# Substitutions in a nanobody modelled against a transcriptional regulator

Target, a transcriptional regulator (possibly a single domain of it): MAALNAVAKRIHNVSPDPVQLTLDDGSTAVYRMHSTEFFQQEFQAEGERVDEADAEYRLITSEDNESVLIGRSGADEDGWTMVGEVTEAVRDEG

Starting binder, a 121-residue nanobody: QVQLVESGGGLVQAGGSLRLSCAASGFTRPVWRMEWYRQAPGKEREGVASIGRGGHGTRYADSVKGRFTISRDNAKNTVYLQMNSLKPEDTAVYYCNVEVMRGVTGDDEYWGQGTQVTVSA

Modelled complex:
Amino acid sequence: MAALNAVAKRIHNVSPDPVQLTLDDGSTAVYRMHSTEFFQQEFQAEGERVDEADAEYRLITSEDNESVLIGRSGADEDGWTMVGEVTEAVRDEG
Amino acid sequence: QVQLVESGGGLVQAGGSLRLSCAASGFTRPVWRMEWYRQAPGKEREGVASIGRGGHGTRYADSVKGRFTISRDNAKNTVYLQMNSLKPEDTAVYYCNVEVMRGVTGDDEYWGQGTQVTVSA
């Protein structure tokens, strides 16, 4: 059947070890995803950015499962803000 | 069909303990966040505790910190609220609330029917 999103698979396979994510705006940062799961082709994850306390991050594949979207919720925020699309994920070497 | 079934409510003396449970079923996608709310007669519903899927991101209302503990069992899709050192002001209907991600910024929200907790002096 349909293949899993490759970026999502990489995040799933690296987690919960730190993973470096590159977003569609070219920025990079290191995250630790302490919950990851595929439900059929849909990927979901919850975690934090290692250099940012008090903010939560979450990932979900787009409706067609072609993109991995990342959102942020700060400590004093109600709700989630779109951060971008994850275009690359690699294990953080340290 | 989605169902949320609360249990564990009842009458207890001040200083006592109760453990609430809420079993979630019928979801076709992972349950993202599970929460407890409460509503006393004549008051607005207020958040009590919440917990994320990985057991992280726990939050508590100031009025219950140190006395209540939220936990979840993802294999059973069940959330628990351990309530210790209960006070008469904890008397309320306690509601289970479950969130499922619709997209990265939006969630679908589901509510249980509630379970009564009454704390006598």

The site lay mainly on the target's strands. It combined acidic residues (E37, E42, E46, E56), the basic R58, and a largely hydrophobic group (I60, L69, I70, W80, M82). The binder's CDR1 and CDR2 loops met the acidic residues, while CDR3 lay against R58 and the hydrophobic group.

All structures and outcomes here were predicted computationally and remain untested by experiment. Residues are numbered sequentially along each chain, not by an antibody scheme. Each variant was built on and compared with the baseline, the best design up to that point.

## M101F and G103Y

In CDR3, M101 rested against target Q44, R58 and I60, and the G103 backbone hydrogen-bonded to R58. With M101F and G103Y, predicted binding weakened sharply. No reliable bound arrangement emerged. Two aromatic rings may have crowded a loop that ran close to the target, though their effects could not be separated.

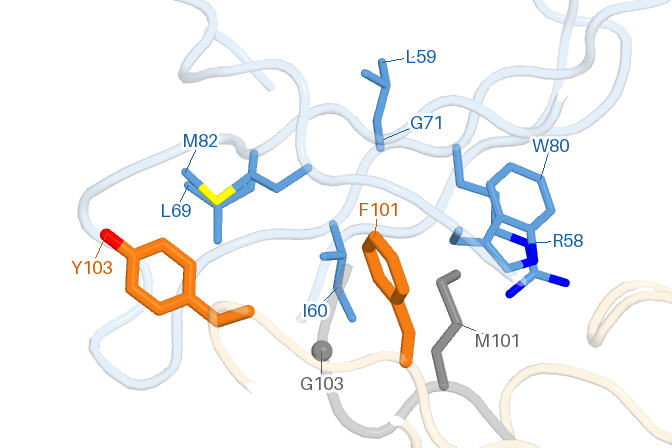
M101F and G103Y near target R58, I60 and W80, with old side chains gray, new ones orange and target residues blue. The close-ups each come from a single predicted structure, whose polar contacts are dashed; the discussion ignores those that don't recur across predictions.

## V104W and D107I

V104 lay against target I60, L69 and I70 and made a backbone hydrogen bond to R58, with which the binder's D107 formed a salt bridge. Carrying V104W and D107I, the binder was expected to lose much affinity. Its placement became uncertain. Tryptophan may have overfilled valine's space, and isoleucine could not pair with arginine's charge.

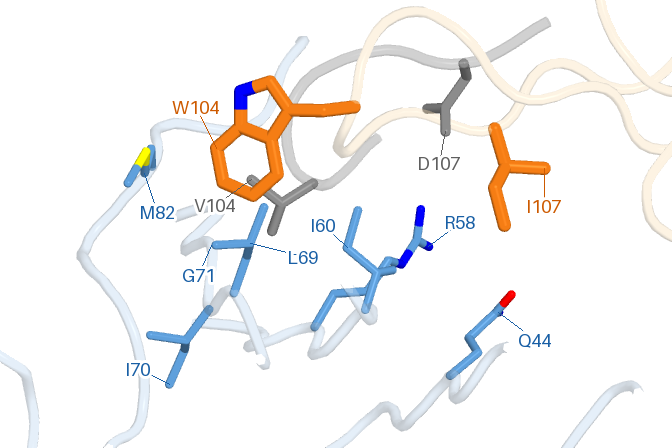
V104W and D107I with target R58, I60, L69 and I70.

## G52P and T105R

G52 in CDR2 grazed target E46, while T105 in CDR3 sat against target W80, T81 and M82. Predicted binding after G52P and T105R was greatly reduced, and no dependable complex was obtained. Proline could have strained CDR2, or the long, charged arginine could have suited its largely nonpolar surroundings poorly.

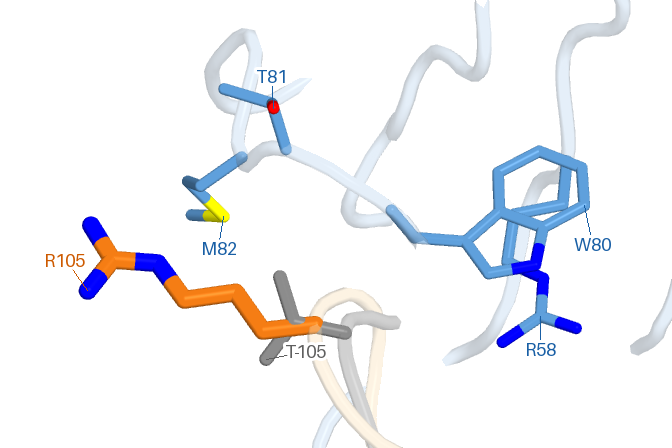
T105R with target R58, W80, T81 and M82.

## R29L and R53N

R29 in CDR1 and R53 in CDR2 formed salt bridges with target E42 and E37, respectively. The R29L/R53N variant was predicted to bind far less tightly than the baseline. It could not be positioned with confidence. Removing two positive charges opposite an acidic surface was a plausible cause, but neither arginine was individually shown to be necessary.

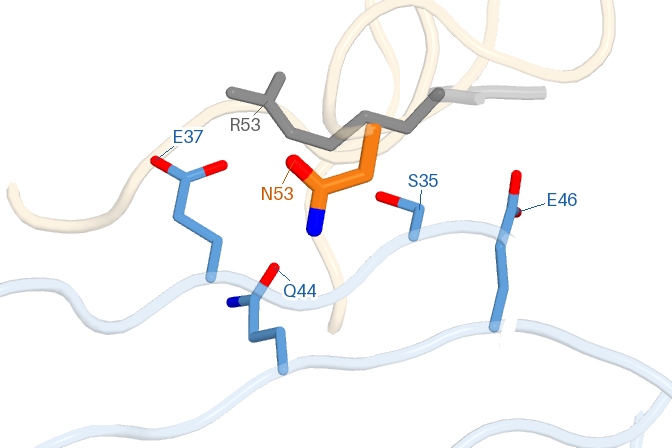
R53N with target S35, E37, Q44 and E46.

## M101A and T105W

M101 contacted target Q44, R58 and I60, and T105 contacted target W80, T81 and M82. With M101A and T105W, modelled binding fell steeply, leaving the bound geometry unresolved. Alanine would have given up most of methionine's contact surface, while tryptophan may have been too bulky for threonine's place.

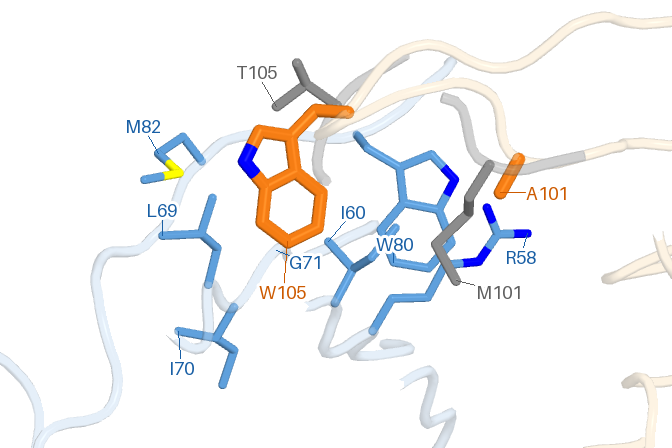
T105W and M101A with target R58, I60, W80 and M82.

## R53P

R53, the salt-bridge partner of target E37, was next replaced alone. Given R53P, the binder's expected affinity rose, and this variant became the baseline.

P53 lay against target E46. In CDR3, V104 gained contacts with target R58 and G71, and the G106 backbone hydrogen-bonded to R58. The E37 salt bridge was therefore dispensable in this setting. Proline restricts backbone rotation and may have held CDR2 in a favorable shape.

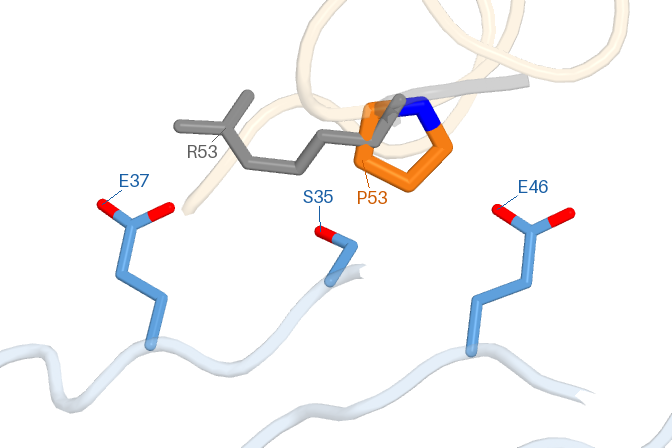
R53P with target S35, E37 and E46.

## V104M

The binder's V104 now touched target R58, I60, L69, I70, G71 and M82, and kept its backbone hydrogen bond to R58. Computed binding after V104M dropped markedly, with no trustworthy placement on the target. Methionine is also hydrophobic but longer and more flexible, which suggested that this position depended on shape as well as nonpolar character.

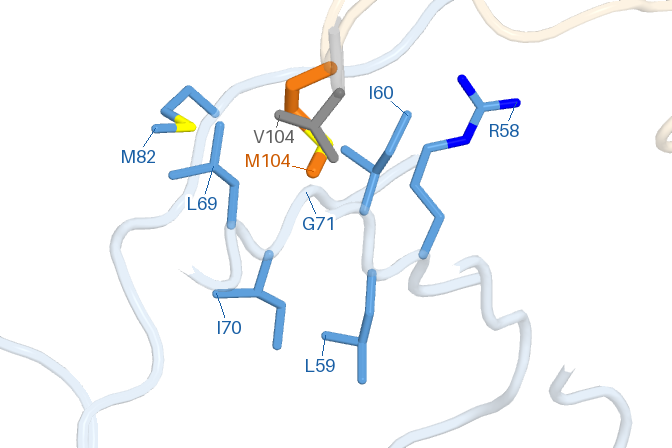
V104M with target R58, I60, L69, I70 and M82.

## G52S and G106Q

G52 had no consistent target contact, and the G106 backbone hydrogen-bonded to target R58. The G52S/G106Q variant was predicted to bind more tightly than the baseline, and both substitutions were carried forward.

S52 hydrogen-bonded to target E46, whereas Q106 only brushed R58. The binder also gained a salt bridge from R33 to target E56 and backbone hydrogen bonds from G54 to E46 and G103 to R58. V104 lost its side-on contacts with target R58 and G71. A small hydroxyl group suits a nearby carboxylate, making S52 a plausible contributor, although this pair did not isolate it.

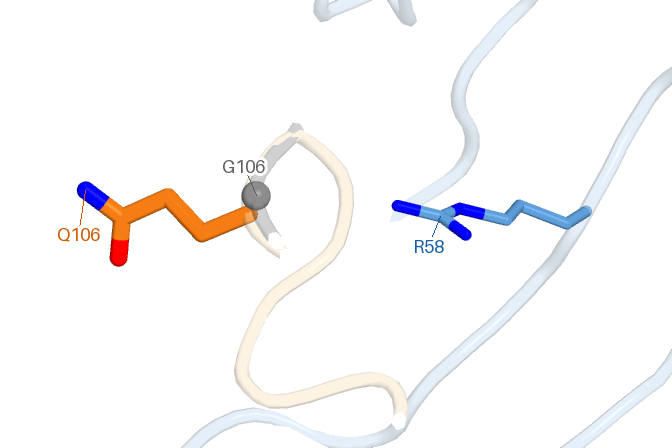
G106Q beside target R58.

## S52Q and P53L

In CDR2, S52 hydrogen-bonded to target E46 and P53 rested against the same glutamate. With S52Q and P53L, predicted binding weakened, and neither was kept.

Q52 lay against E46 but hydrogen-bonded to target E56 instead. L53 made a backbone hydrogen bond to E46, and the binder's W32 gained contact with target W80. These new contacts evidently did not compensate, perhaps because serine's short reach or proline's rigidity had been lost.

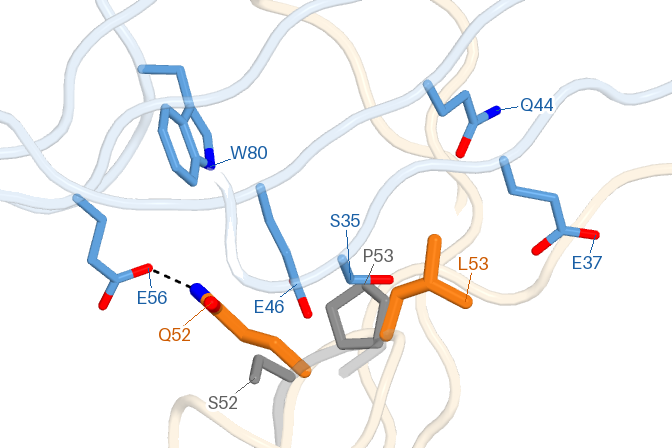
P53L and S52Q with target E37, E46, E56 and W80.

## G54S

G54 in CDR2 reached target E46 through a backbone hydrogen bond. Once the binder carried G54S, its expected affinity increased, and the variant became the baseline.

S54 kept that bond, added a second to E46 and lay against target H34. The binder's H56 also gained a hydrogen bond to H34. Serine probably helped by supplying another donor to the glutamate with little added bulk.

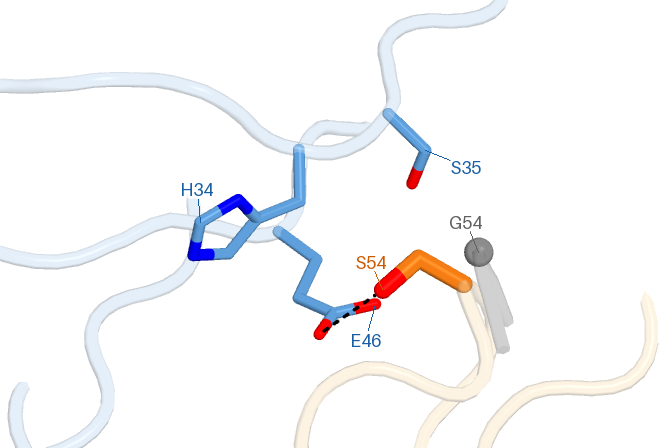
G54S with target H34, S35 and E46.

## V104I and D107F

V104 still contacted target I60, L69 and I70 and bonded to R58 through its backbone, while D107 paired with R58's charge. Modelled binding after V104I and D107F was much poorer, and no convincing complex formed. Phenylalanine removed the salt bridge, and even isoleucine's one extra carbon may have been too much; either could have been responsible.

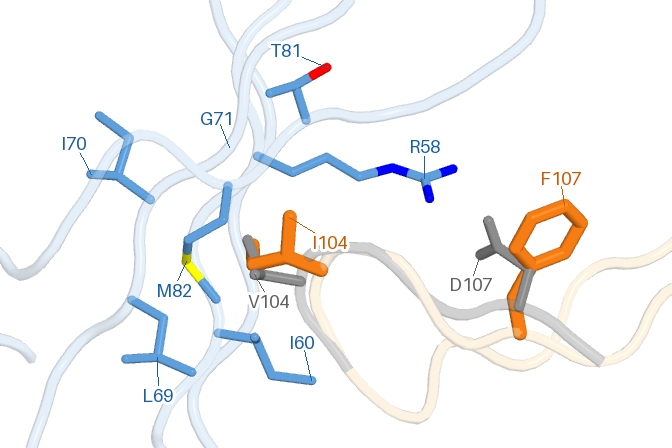
V104I and D107F with target R58, I60, L69 and I70.

## T28S and D107E

T28 in CDR1 made only marginal contact with target F39, and D107 formed the salt bridge to target R58. The T28S/D107E variant was predicted to bind less tightly than the baseline.

S28 and E107 preserved both interactions, but the binder's G103 lost its backbone hydrogen bond to R58. The longer glutamate may have shifted that arginine or the loop around it, although an effect of T28S could not be excluded.

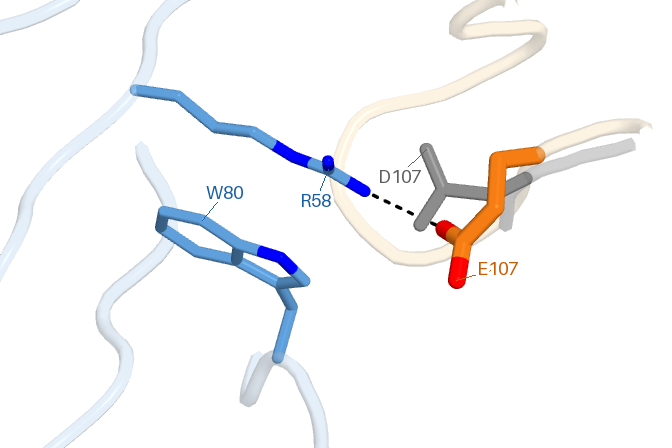
D107E with target R58 and W80.

## E109N

E109 in CDR3 had no persistent contact with the target. With E109N, predicted binding held about steady, and the baseline was retained. N109 likewise stayed clear of the target, which probably explained why removing the charge mattered little.

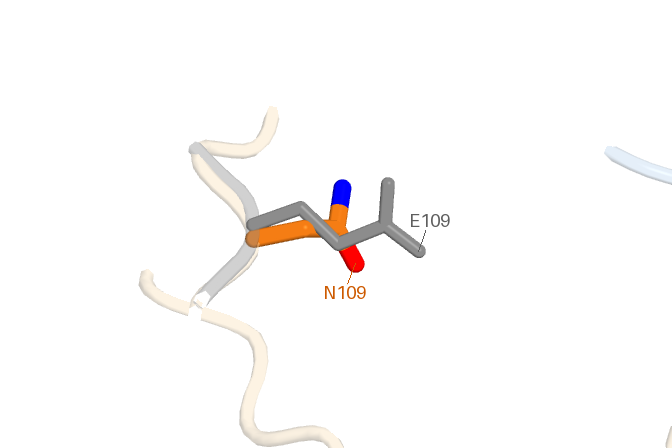
E109N, with no target residue close enough to be drawn.

## V100I

V100 in CDR3 also lacked a stable target contact. When the binder carried V100I, its computed affinity fell substantially.

I100 made no steady contact either, yet two CDR2 hydrogen bonds disappeared, from S52 to target E46 and from H56 to target H34. Direct contacts did not explain this. The larger side chain may have disturbed the packing that positioned the binder's loops.

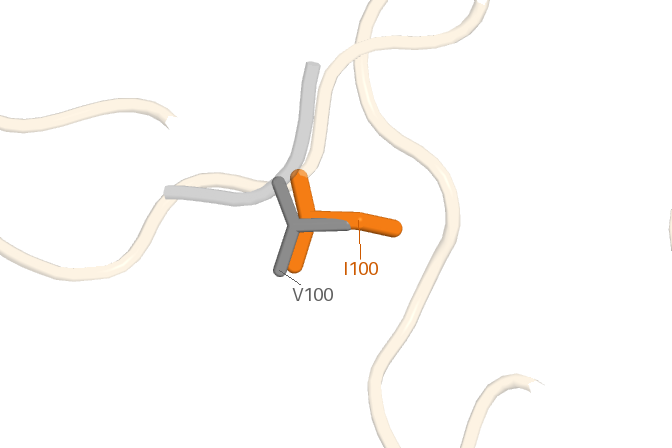
V100I, with no target residue near enough to be shown.

## T105H

T105, set against target W80, T81 and M82, was replaced alone. Predicted binding after T105H was severely reduced, and the variant had no well-defined position on the target. Histidine, like the arginine and tryptophan tried earlier in pairs, is larger than threonine, so limited room was a likely explanation.

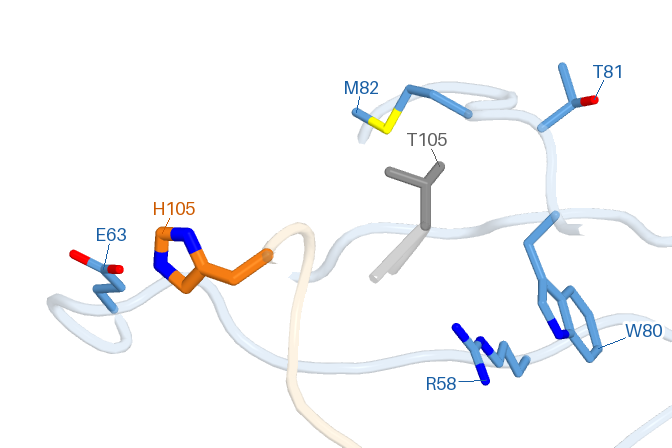
T105H laid onto the earlier design's pose, with target R58, W80, T81 and M82.

## S52G

S52 hydrogen-bonded to target E46, and S52G restored the starting residue. This variant was predicted to bind far less tightly than the baseline. G52 had no lasting target contact. Because Q106 remained in place, the reversion showed that serine itself mattered in this design, probably through its hydroxyl bond to E46.

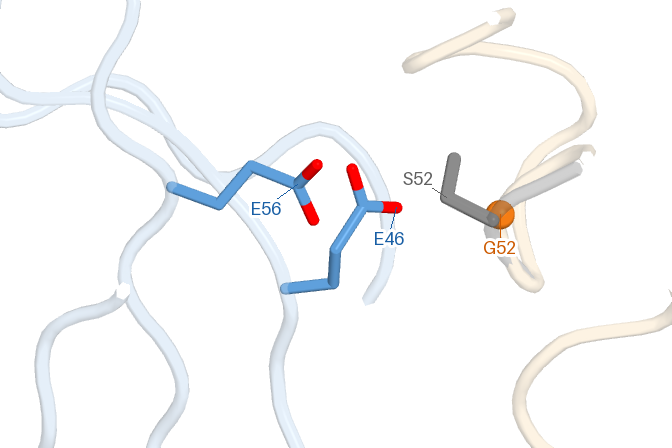
S52G with target E46 and E56.

## The final design and what the predictions favored

The best design carried G52S, R53P, G54S and G106Q: QVQLVESGGGLVQAGGSLRLSCAASGFTRPVWRMEWYRQAPGKEREGVASISPSGHGTRYADSVKGRFTISRDNAKNTVYLQMNSLKPEDTAVYYCNVEVMRGVTQDDEYWGQGTQVTVSA

It was predicted to bind far better than the starting nanobody, with moderate confidence in the modelled interface.

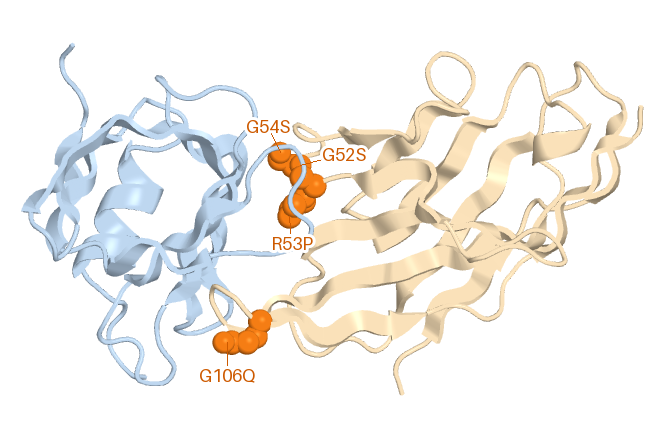
The final complex, with the target pale blue, the binder pale orange and side chains that differ from the start as orange spheres.

Around target E46, the predictions favored small hydrogen-bond donors in CDR2: serines at 52 and 54, flanking a proline at 53. Binder H56 engaged target H34 alongside them. In CDR1, P30 covered target F39 and Q44, and W32 covered A45, E46 and R58. Binder arginines paired with acidic target residues, R29 with E42 and both R33 and R59 with E56, although none of these three was tested alone.

In CDR3, the predictions favored the original compact fit, with V104 against target I60, L69 and I70 and T105 against target W80, T81 and M82. Target R58 was held by the binder's M101 and D107 and the backbones of G103 and V104. Methionine at 101, glycine at 103 and aspartate at 107 remained the preferred choices, though each was changed only in pairs. Position 109 tolerated the loss of its charge. The predictions argued against removing the hydroxyl at 52 and against larger side chains at 104, at 105 or even at 100, which made no steady contact with the target.